# Editing a minibinder against a THUMP domain

The target is the THUMP domain of a probable tRNA sulfurtransferase from Treponema pallidum subsp. pallidum.

Target sequence: TTAEQALSCLLGITGWAAATACPKTMEAITRCAHAEATLAAREGKRTFRIEARRADKRFCRTSSEIAREVGAVIHQSGALSVDLHYPDVVIFIEVREREAFLYGAR

Starting minibinder, 75 residues: QKHPPYIALMNYTGNSEEMLKSLEEYLKGQMSEKDAKEAIELFRKFLETRDEKYLNEFKEFLMEVANIEVLVRVQ

The predicted pose of the binder on its target:
Amino acid sequence: TTAEQALSCLLGITGWAAATACPKTMEAITRCAHAEATLAAREGKRTFRIEARRADKRFCRTSSEIAREVGAVIHQSGALSVDLHYPDVVIFIEVREREAFLYGAR
Amino acid sequence: QKHPPYIALMNYTGNSEEMLKSLEEYLKGQMSEKDAKEAIELFRKFLETRDEKYLNEFKEFLMEVANIEVLVRVQ
Repeated sequence: TTAEQALSCLLGITGWAAATACPKTMEAITRCAHAEATLAAREGKRTFRIEARRADKRFCRTSSEIAREVGAVIHQSGALSVDLHYPDVVIFIEVREREAFLYGAR
Repeated sequence: QKHPPYIALMNYTGNSEEMLKSLEEYLKGQMSEKDAKEAIELFRKFLETRDEKYLNEFKEFLMEVANIEVLVRVQ
């Protein structure tokens, strides 16, 4: 199973993105995600969706809560509009043990 | 706090040549052109063989020449 999991990860790699680390707080995560959204808007992107995961299951928000709260701030800012099905950019948020990592699809 | 730059590798759609070209252009902004091309050759060997040794060499090279940490995202 460990060998199957490792092989699956290796076979699944088909893309890359530059990522930003930020402190594991909703405030920092939201600030960093908003910065990603602003950069995407400057590149002509119009719509977005948040995709959040928690490798650290003890984080104070669920993945759904992260997506909703961060998405709301970006939407209210006017930087981008929400499109859950065919967004111009997906902003990924990965909460790990020590830090959160954020990146947009490239 | 200072953070090293990070590259996430992920399961996302696109053909491998387009991905390699975009990654090379990004790396040229982070390191010498010679080093960027060497990194791309290591990653290309990984994509062609799916042999973990080339992925590990790629990760080690990026850290050595540019202090870039590679993250692997599993879907």

The site runs along target Ile13 to Ala21, a mostly β-strand stretch that includes Trp16, and extends over nearby strands and loops. The binder's first strand pairs with this stretch through backbone hydrogen bonds, while its helices and loops add side-chain contacts. Every structure here is computed, and every binding outcome is inferred from those structures rather than measured.

Each candidate makes one edit to the running best, initially the starting design. Residues belong to the binder unless identified as the target's.

## Candidate 1: Gln75→Glu

Gln75, the binder's last residue, only grazes target Glu51 and Phe92. The predicted verdict on glutamate here is neutral, and the starting design stays.

Glu75 finds no stable partner. Elsewhere, Met19 gains contact with target Ile13, and Arg73 loses contact with target Tyr103. The chain end is probably too loosely engaged for a new charge to matter.

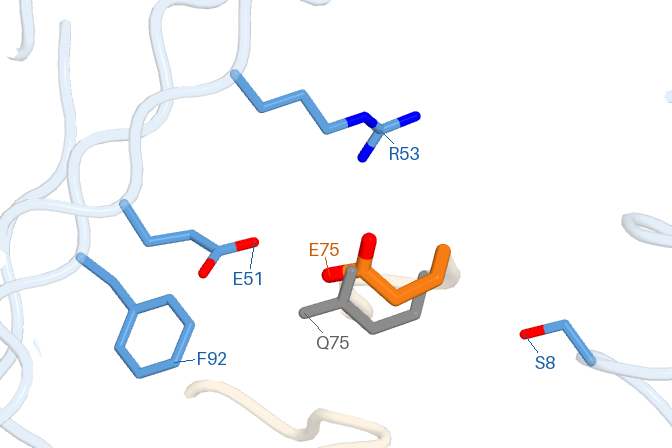
Gln75→Glu near target Glu51, Arg53 and Phe92, with the old side chain gray, the new one orange and target residues blue. Throughout, dashed lines are the polar contacts of just the one model drawn; a bond that most other predictions lack is treated as absent in the text.

## Candidate 2: Arg73→Tyr

Loop residue Arg73 forms a salt bridge with target Glu94 and rests against target Phe92, Tyr103 and the similarly charged Arg53. The thing to know about tyrosine here is that it weakens the predicted interaction, so it is dropped.

The variant cannot be placed confidently on the target. Losing the salt bridge may cost more than relieving the charge repulsion gains, but no reliable contacts confirm this.

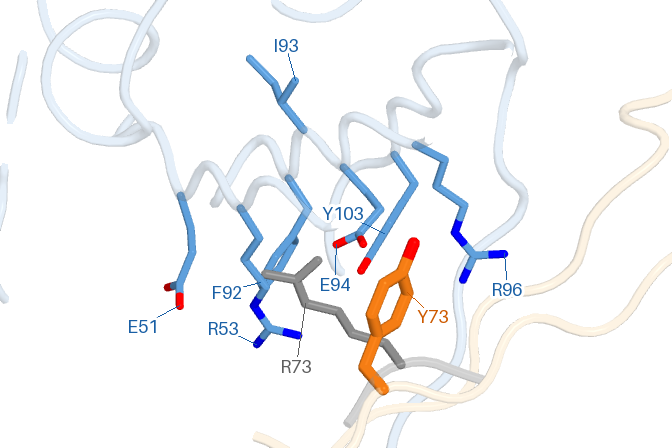
Arg73→Tyr with target Arg53, Phe92, Glu94 and Tyr103.

## Candidate 3: Phe46→Trp

Phe46, in the second helix, lies against target Ile13. In models of the complex, the tryptophan variant binds about as favorably as the running best, which stays unchanged.

Trp46 only brushes target Ile13, while Tyr12 picks up packing against target Thr14. The larger ring seems to find no extra surface to cover.

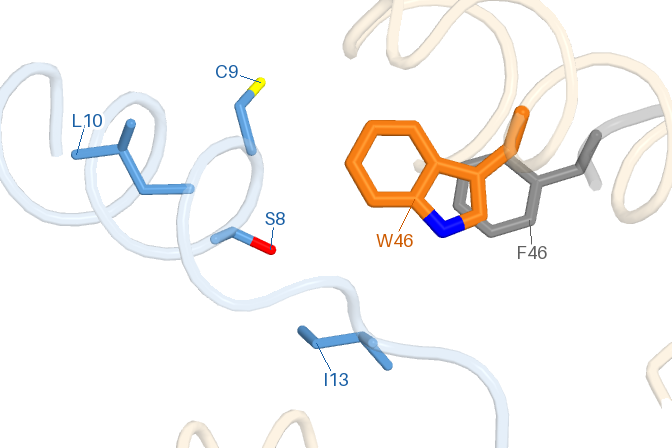
Phe46→Trp with target Cys9, Leu10 and Ile13.

## Candidate 4: Ser22→Val

Ser22, in the first helix, hydrogen-bonds to target Trp16. The computed change in binding with valine is a decrease, so serine stays.

No trustworthy bound arrangement emerges. Valine has no hydroxyl to keep the bond, and its β-branched shape is a poor fit for helices; either could contribute.

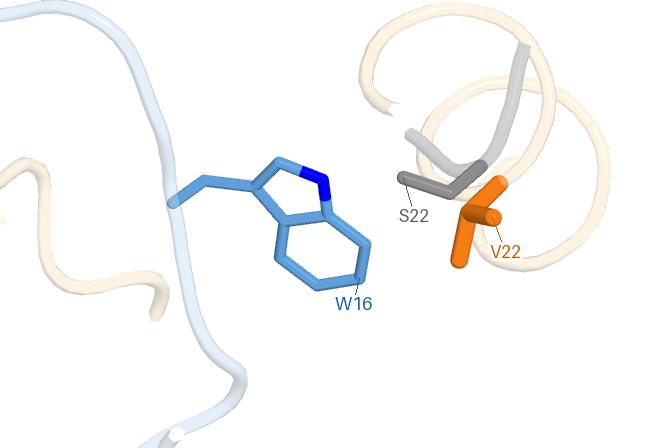
Ser22→Val beside target Trp16.

## Candidate 5: Gly14→His

Gly14 sits in the loop after the first strand, in faint contact with target Thr14. The predicted verdict on histidine is a gain, and this candidate becomes the running best.

His14 holds no steady target contact in this model, and Arg73 loses its packing against target Tyr103, so the contacts do not explain the gain. One possibility is that replacing flexible glycine restrains the loop.

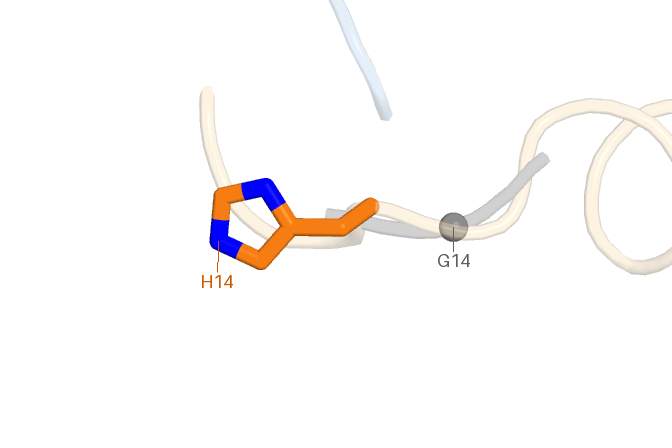
Gly14→His, with no target residue near enough to be drawn.

## Candidate 6: Met10→Pro

Met10, in the first strand, pairs its backbone with target Thr14 and Gly15 and packs against target Gly15, Trp16, Ala17 and Tyr103. Proline here is predicted to weaken the interaction greatly and is discarded.

The binder's placement becomes uncertain. Proline lacks a backbone amide hydrogen and restricts backbone angles, so it probably disrupts the pairing of the two strands.

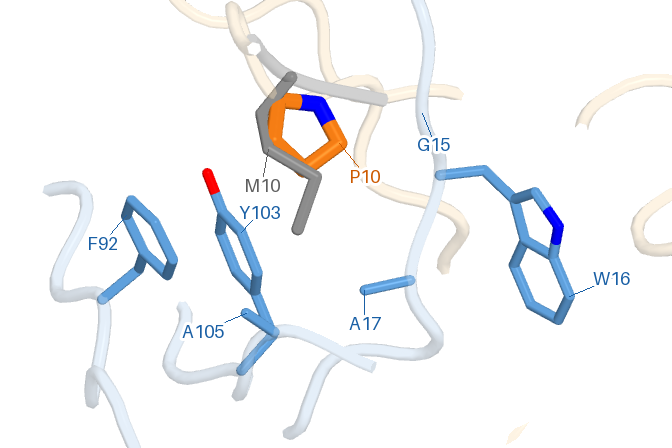
Met10→Pro with target Gly15, Trp16, Ala17 and Tyr103.

## Candidate 7: Met10→His

The same methionine, paired with target Thr14 and Gly15, now becomes histidine. In the modelled complex, this variant binds far more favorably than the running best and replaces it.

His10 keeps the backbone pairing, adds a hydrogen bond to the backbone of target Trp16, and packs against target Gly15, Trp16, Phe92 and Ala105. Tyr12 gains a bond to the backbone of target Pro87, although Asn11 lets go of target Gly12 and Thr14, and Tyr26 of target Ala18. Histidine likely suits this spot because its ring can both pack and satisfy a polar backbone group.

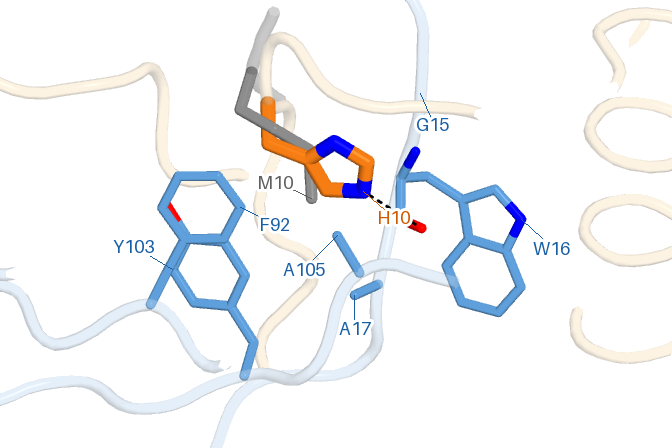
Met10→His with target Gly15, Trp16, Phe92 and Ala105.

## Candidate 8: Leu23→Gln

Leu23, in the first helix, makes a nonpolar contact with target Trp16. With glutamine, computed binding shows a large increase, and the edit joins His10 and His14 in the running best.

Gln23 still lies against target Trp16 and now hydrogen-bonds to both its backbone and its side chain. Ile7 gains packing with target Ala17 and Ala18, and Thr13 bonds to the backbone of target Thr14. Leu9 and Met19 lose touch with target Trp16, and His10 with target Tyr103. The likely advantage is glutamine's amide, which can donate and accept hydrogen bonds while the rest of the side chain packs.

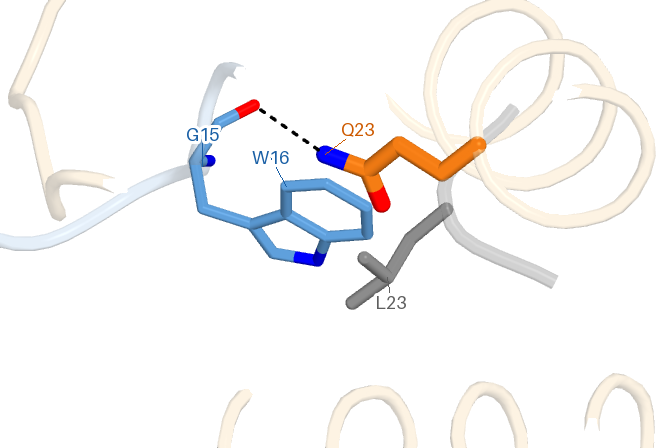
Leu23→Gln with target Gly15 and Trp16.

## Candidate 9: Phe43→Trp

Phe43, in the second helix, covers target Thr14, Gly15 and Trp16. The predicted verdict on tryptophan is a large loss, so phenylalanine stays.

Trp43 contacts target Ile13, Gly15 and Trp16. Met19 trades target Thr14 and Gly15 for target Arg106, and Gln23 loses its bond to the side chain of target Trp16. The bulkier ring appears to disturb its neighbors in an already well-filled space.

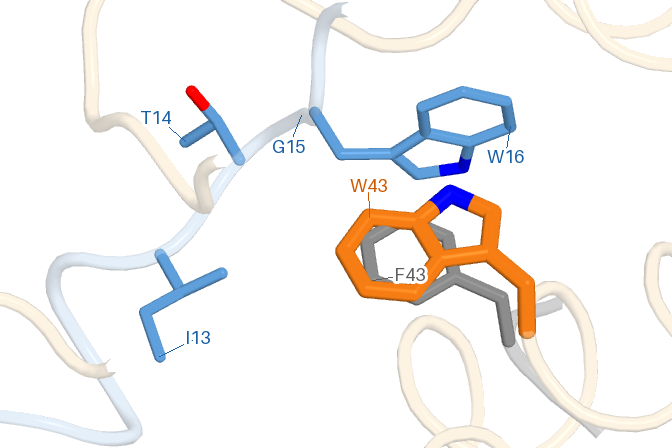
Phe43→Trp with target Ile13, Thr14, Gly15 and Trp16.

## Candidate 10: Tyr12→Glu

Loop residue Tyr12 nestles among target Tyr86, Pro87, Val90, Phe92 and Ala105. It bonds to the backbone of target Pro87, and its own backbone bonds to target Thr14. The point to take from glutamate here is that it weakens the predicted interaction, so it is not kept.

Glu12 retains the bond to target Thr14 and the packing with target Val90 and Phe92, and forms a salt bridge with target Arg49. Thr13 gains contacts with target Thr14 and Gly15, while His14 loses target Tyr86. The new interactions apparently cannot repay the loss of tyrosine's broad ring and hydroxyl.

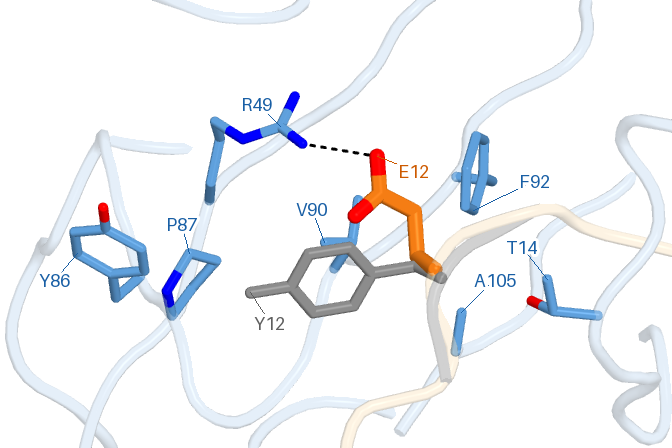
Tyr12→Glu with target Arg49, Tyr86, Pro87, Val90 and Phe92.

## Candidate 11: Pro4→Ser

Pro4, in the opening loop, lightly touches target Ala19. In models, the serine variant binds about as well as the running best and is not carried forward.

Ser4 hydrogen-bonds to the backbone of target Ala19, the Val74 backbone bonds to target Arg53, and Thr13 packs against target Thr14. Bonds near the chain ends may add little because they merely replace bonds to water.

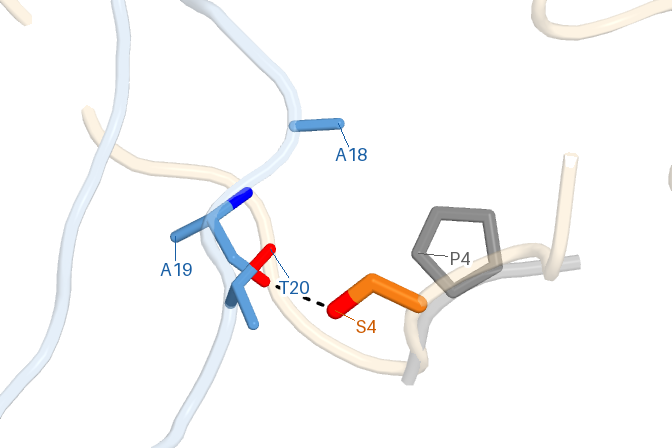
Pro4→Ser with target Ala18, Ala19 and Thr20.

## Candidate 12: Gln23→Ala

Gln23 reaches from the first helix to pack against and hydrogen-bond with target Trp16. Expected binding decreases with alanine, so glutamine remains.

Ala23 still touches target Trp16 but makes no hydrogen bonds to it. Ile7 loses target Ala17 and Ala18, and Thr13 gains packing with target Thr14 as Met19 loses it. Both leucine and alanine trail glutamine, which suggests that the amide matters more than nonpolar contact alone.

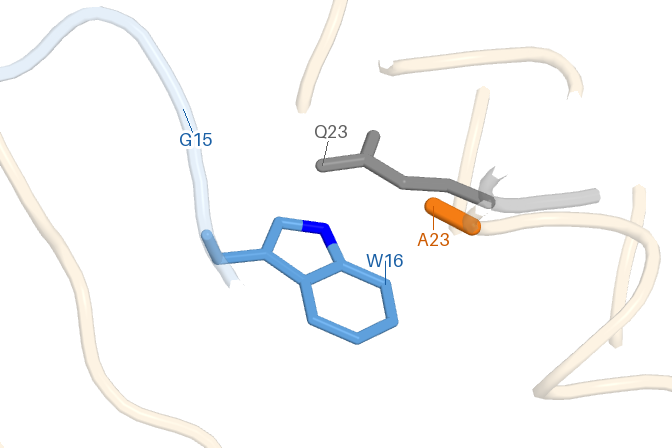
Gln23→Ala with target Gly15 and Trp16.

## Candidate 13: His14→Phe

In the running best, loop residue His14 now lies against target Tyr86, Asp88 and Arg106. It also bonds to the backbone of target Pro87 and pairs backbone to backbone with target Arg106. For phenylalanine, the computed verdict is a large loss, and histidine stays.

Phe14 keeps only a glancing contact with target Arg106. Its ring lacks histidine's hydrogen-bonding nitrogens, which probably help seat the loop against this partly polar patch.

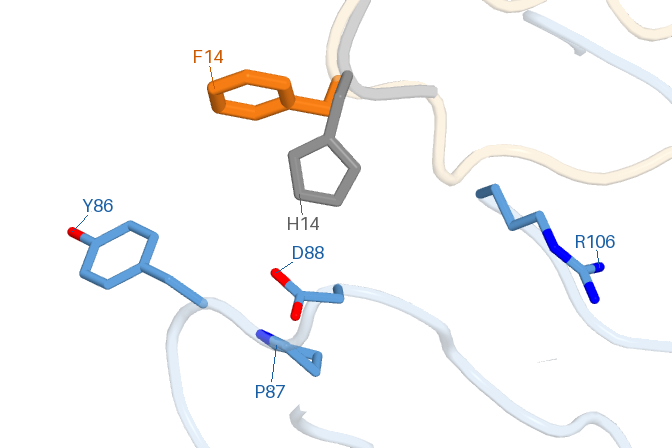
His14→Phe with target Tyr86, Pro87, Asp88 and Arg106.

## Candidate 14: Phe46→Glu

Phe46 still leans from the second helix onto target Ile13. Glutamate here leaves the predicted interaction essentially alone, and the running best stands.

Glu46 has no lasting target contact, while His3 gains a hydrogen bond to target Glu99. Since tryptophan is also neutral, this position's contact with target Ile13 seems to contribute little.

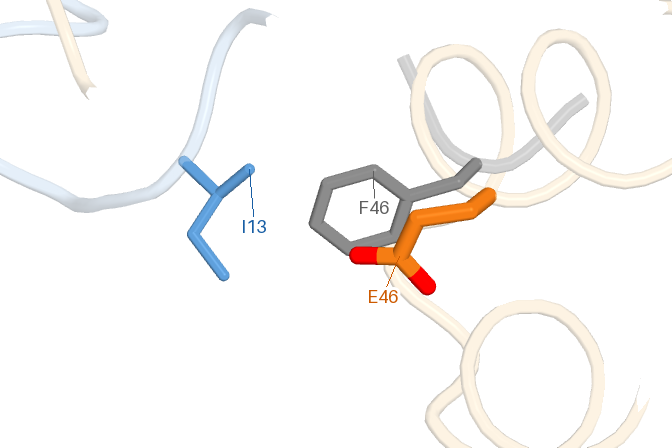
Phe46→Glu near target Ile13.

## Candidate 15: Tyr12→Ser

From its loop, Tyr12 spans target Tyr86, Pro87, Val90, Phe92 and Ala105, with hydrogen bonds to target Thr14 and Pro87. The modelled serine variant binds far less favorably than the running best and is set aside.

Ser12 keeps only the backbone bond to target Thr14 and packing with target Phe92. Thr13 gains contacts with target Thr14, but His14 again loses target Tyr86. Serine is presumably too short to cover the patch or bring its hydroxyl to target Pro87. Glutamate's longer reach and salt bridge may explain its milder loss.

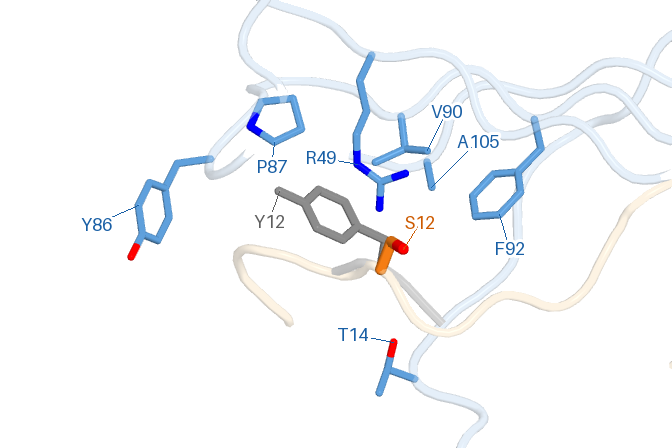
Tyr12→Ser with target Thr14, Tyr86, Pro87 and Phe92.

## Candidate 16: Phe58→Leu

Phe58, in the third helix, rests against target Trp16. The predicted change in binding with leucine is a decrease, so phenylalanine is retained.

Leu58 still touches target Trp16, now joined by Ile40, and Thr13 packs against target Thr14. However, Ile7 loses target Ala17 and Ala18, and Met19 loses target Thr14. The smaller side chain may let the surrounding residues settle into a poorer fit.

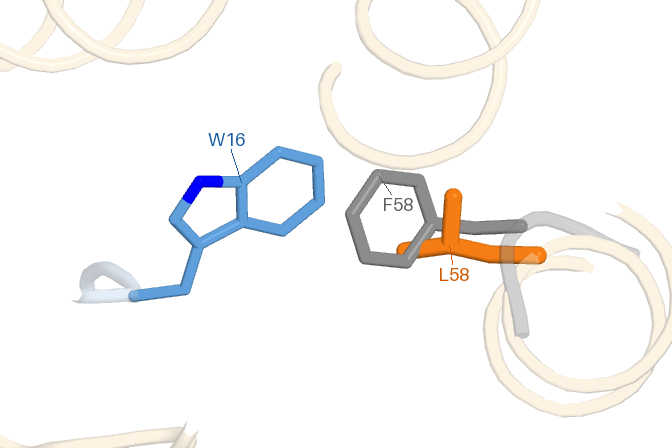
Phe58→Leu beside target Trp16.

## The resulting design: Met10→His, Gly14→His and Leu23→Gln

The overall best is candidate 8, which carries these three edits. It is predicted to bind far better than the starting design, and its interface is modelled with confidence.

Final sequence: QKHPPYIALHNYTHNSEEMLKSQEEYLKGQMSEKDAKEAIELFRKFLETRDEKYLNEFKEFLMEVANIEVLVRVQ

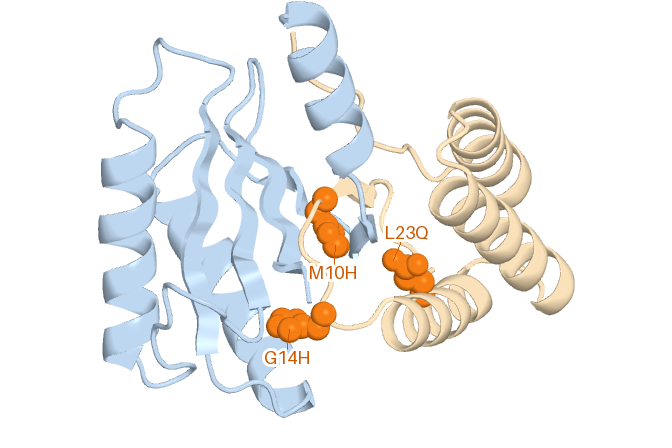
The whole final complex, with the target pale blue, the binder pale orange, and binder His10, His14 and Gln23 as orange spheres.

## What this target wants from a binder

The predictions favor a binder whose backbone, at positions 6, 8 and 10, pairs with the target between Thr14 and Ala19. Histidine is preferred at position 10, where it adds a hydrogen bond while preserving that pairing. Around target Trp16, they favor glutamine at 23 for combined packing and hydrogen bonding, phenylalanine at 43 and 58 for fit, and serine over valine at 22.

At the patch around target Tyr86 and Pro87, the models prefer rings that also hydrogen-bond: tyrosine at 12 and histidine at 14. Arginine fares better than tyrosine at 73, though that comparison comes only from the starting design.

The predictions argue against proline at 10, extra bulk at 43, a smaller side chain at 58, loss of the ring at 12, and nonpolar replacements at 14 or 23. Positions 4, 46 and 75 tolerate the edits tried, but none of those edits improves predicted binding.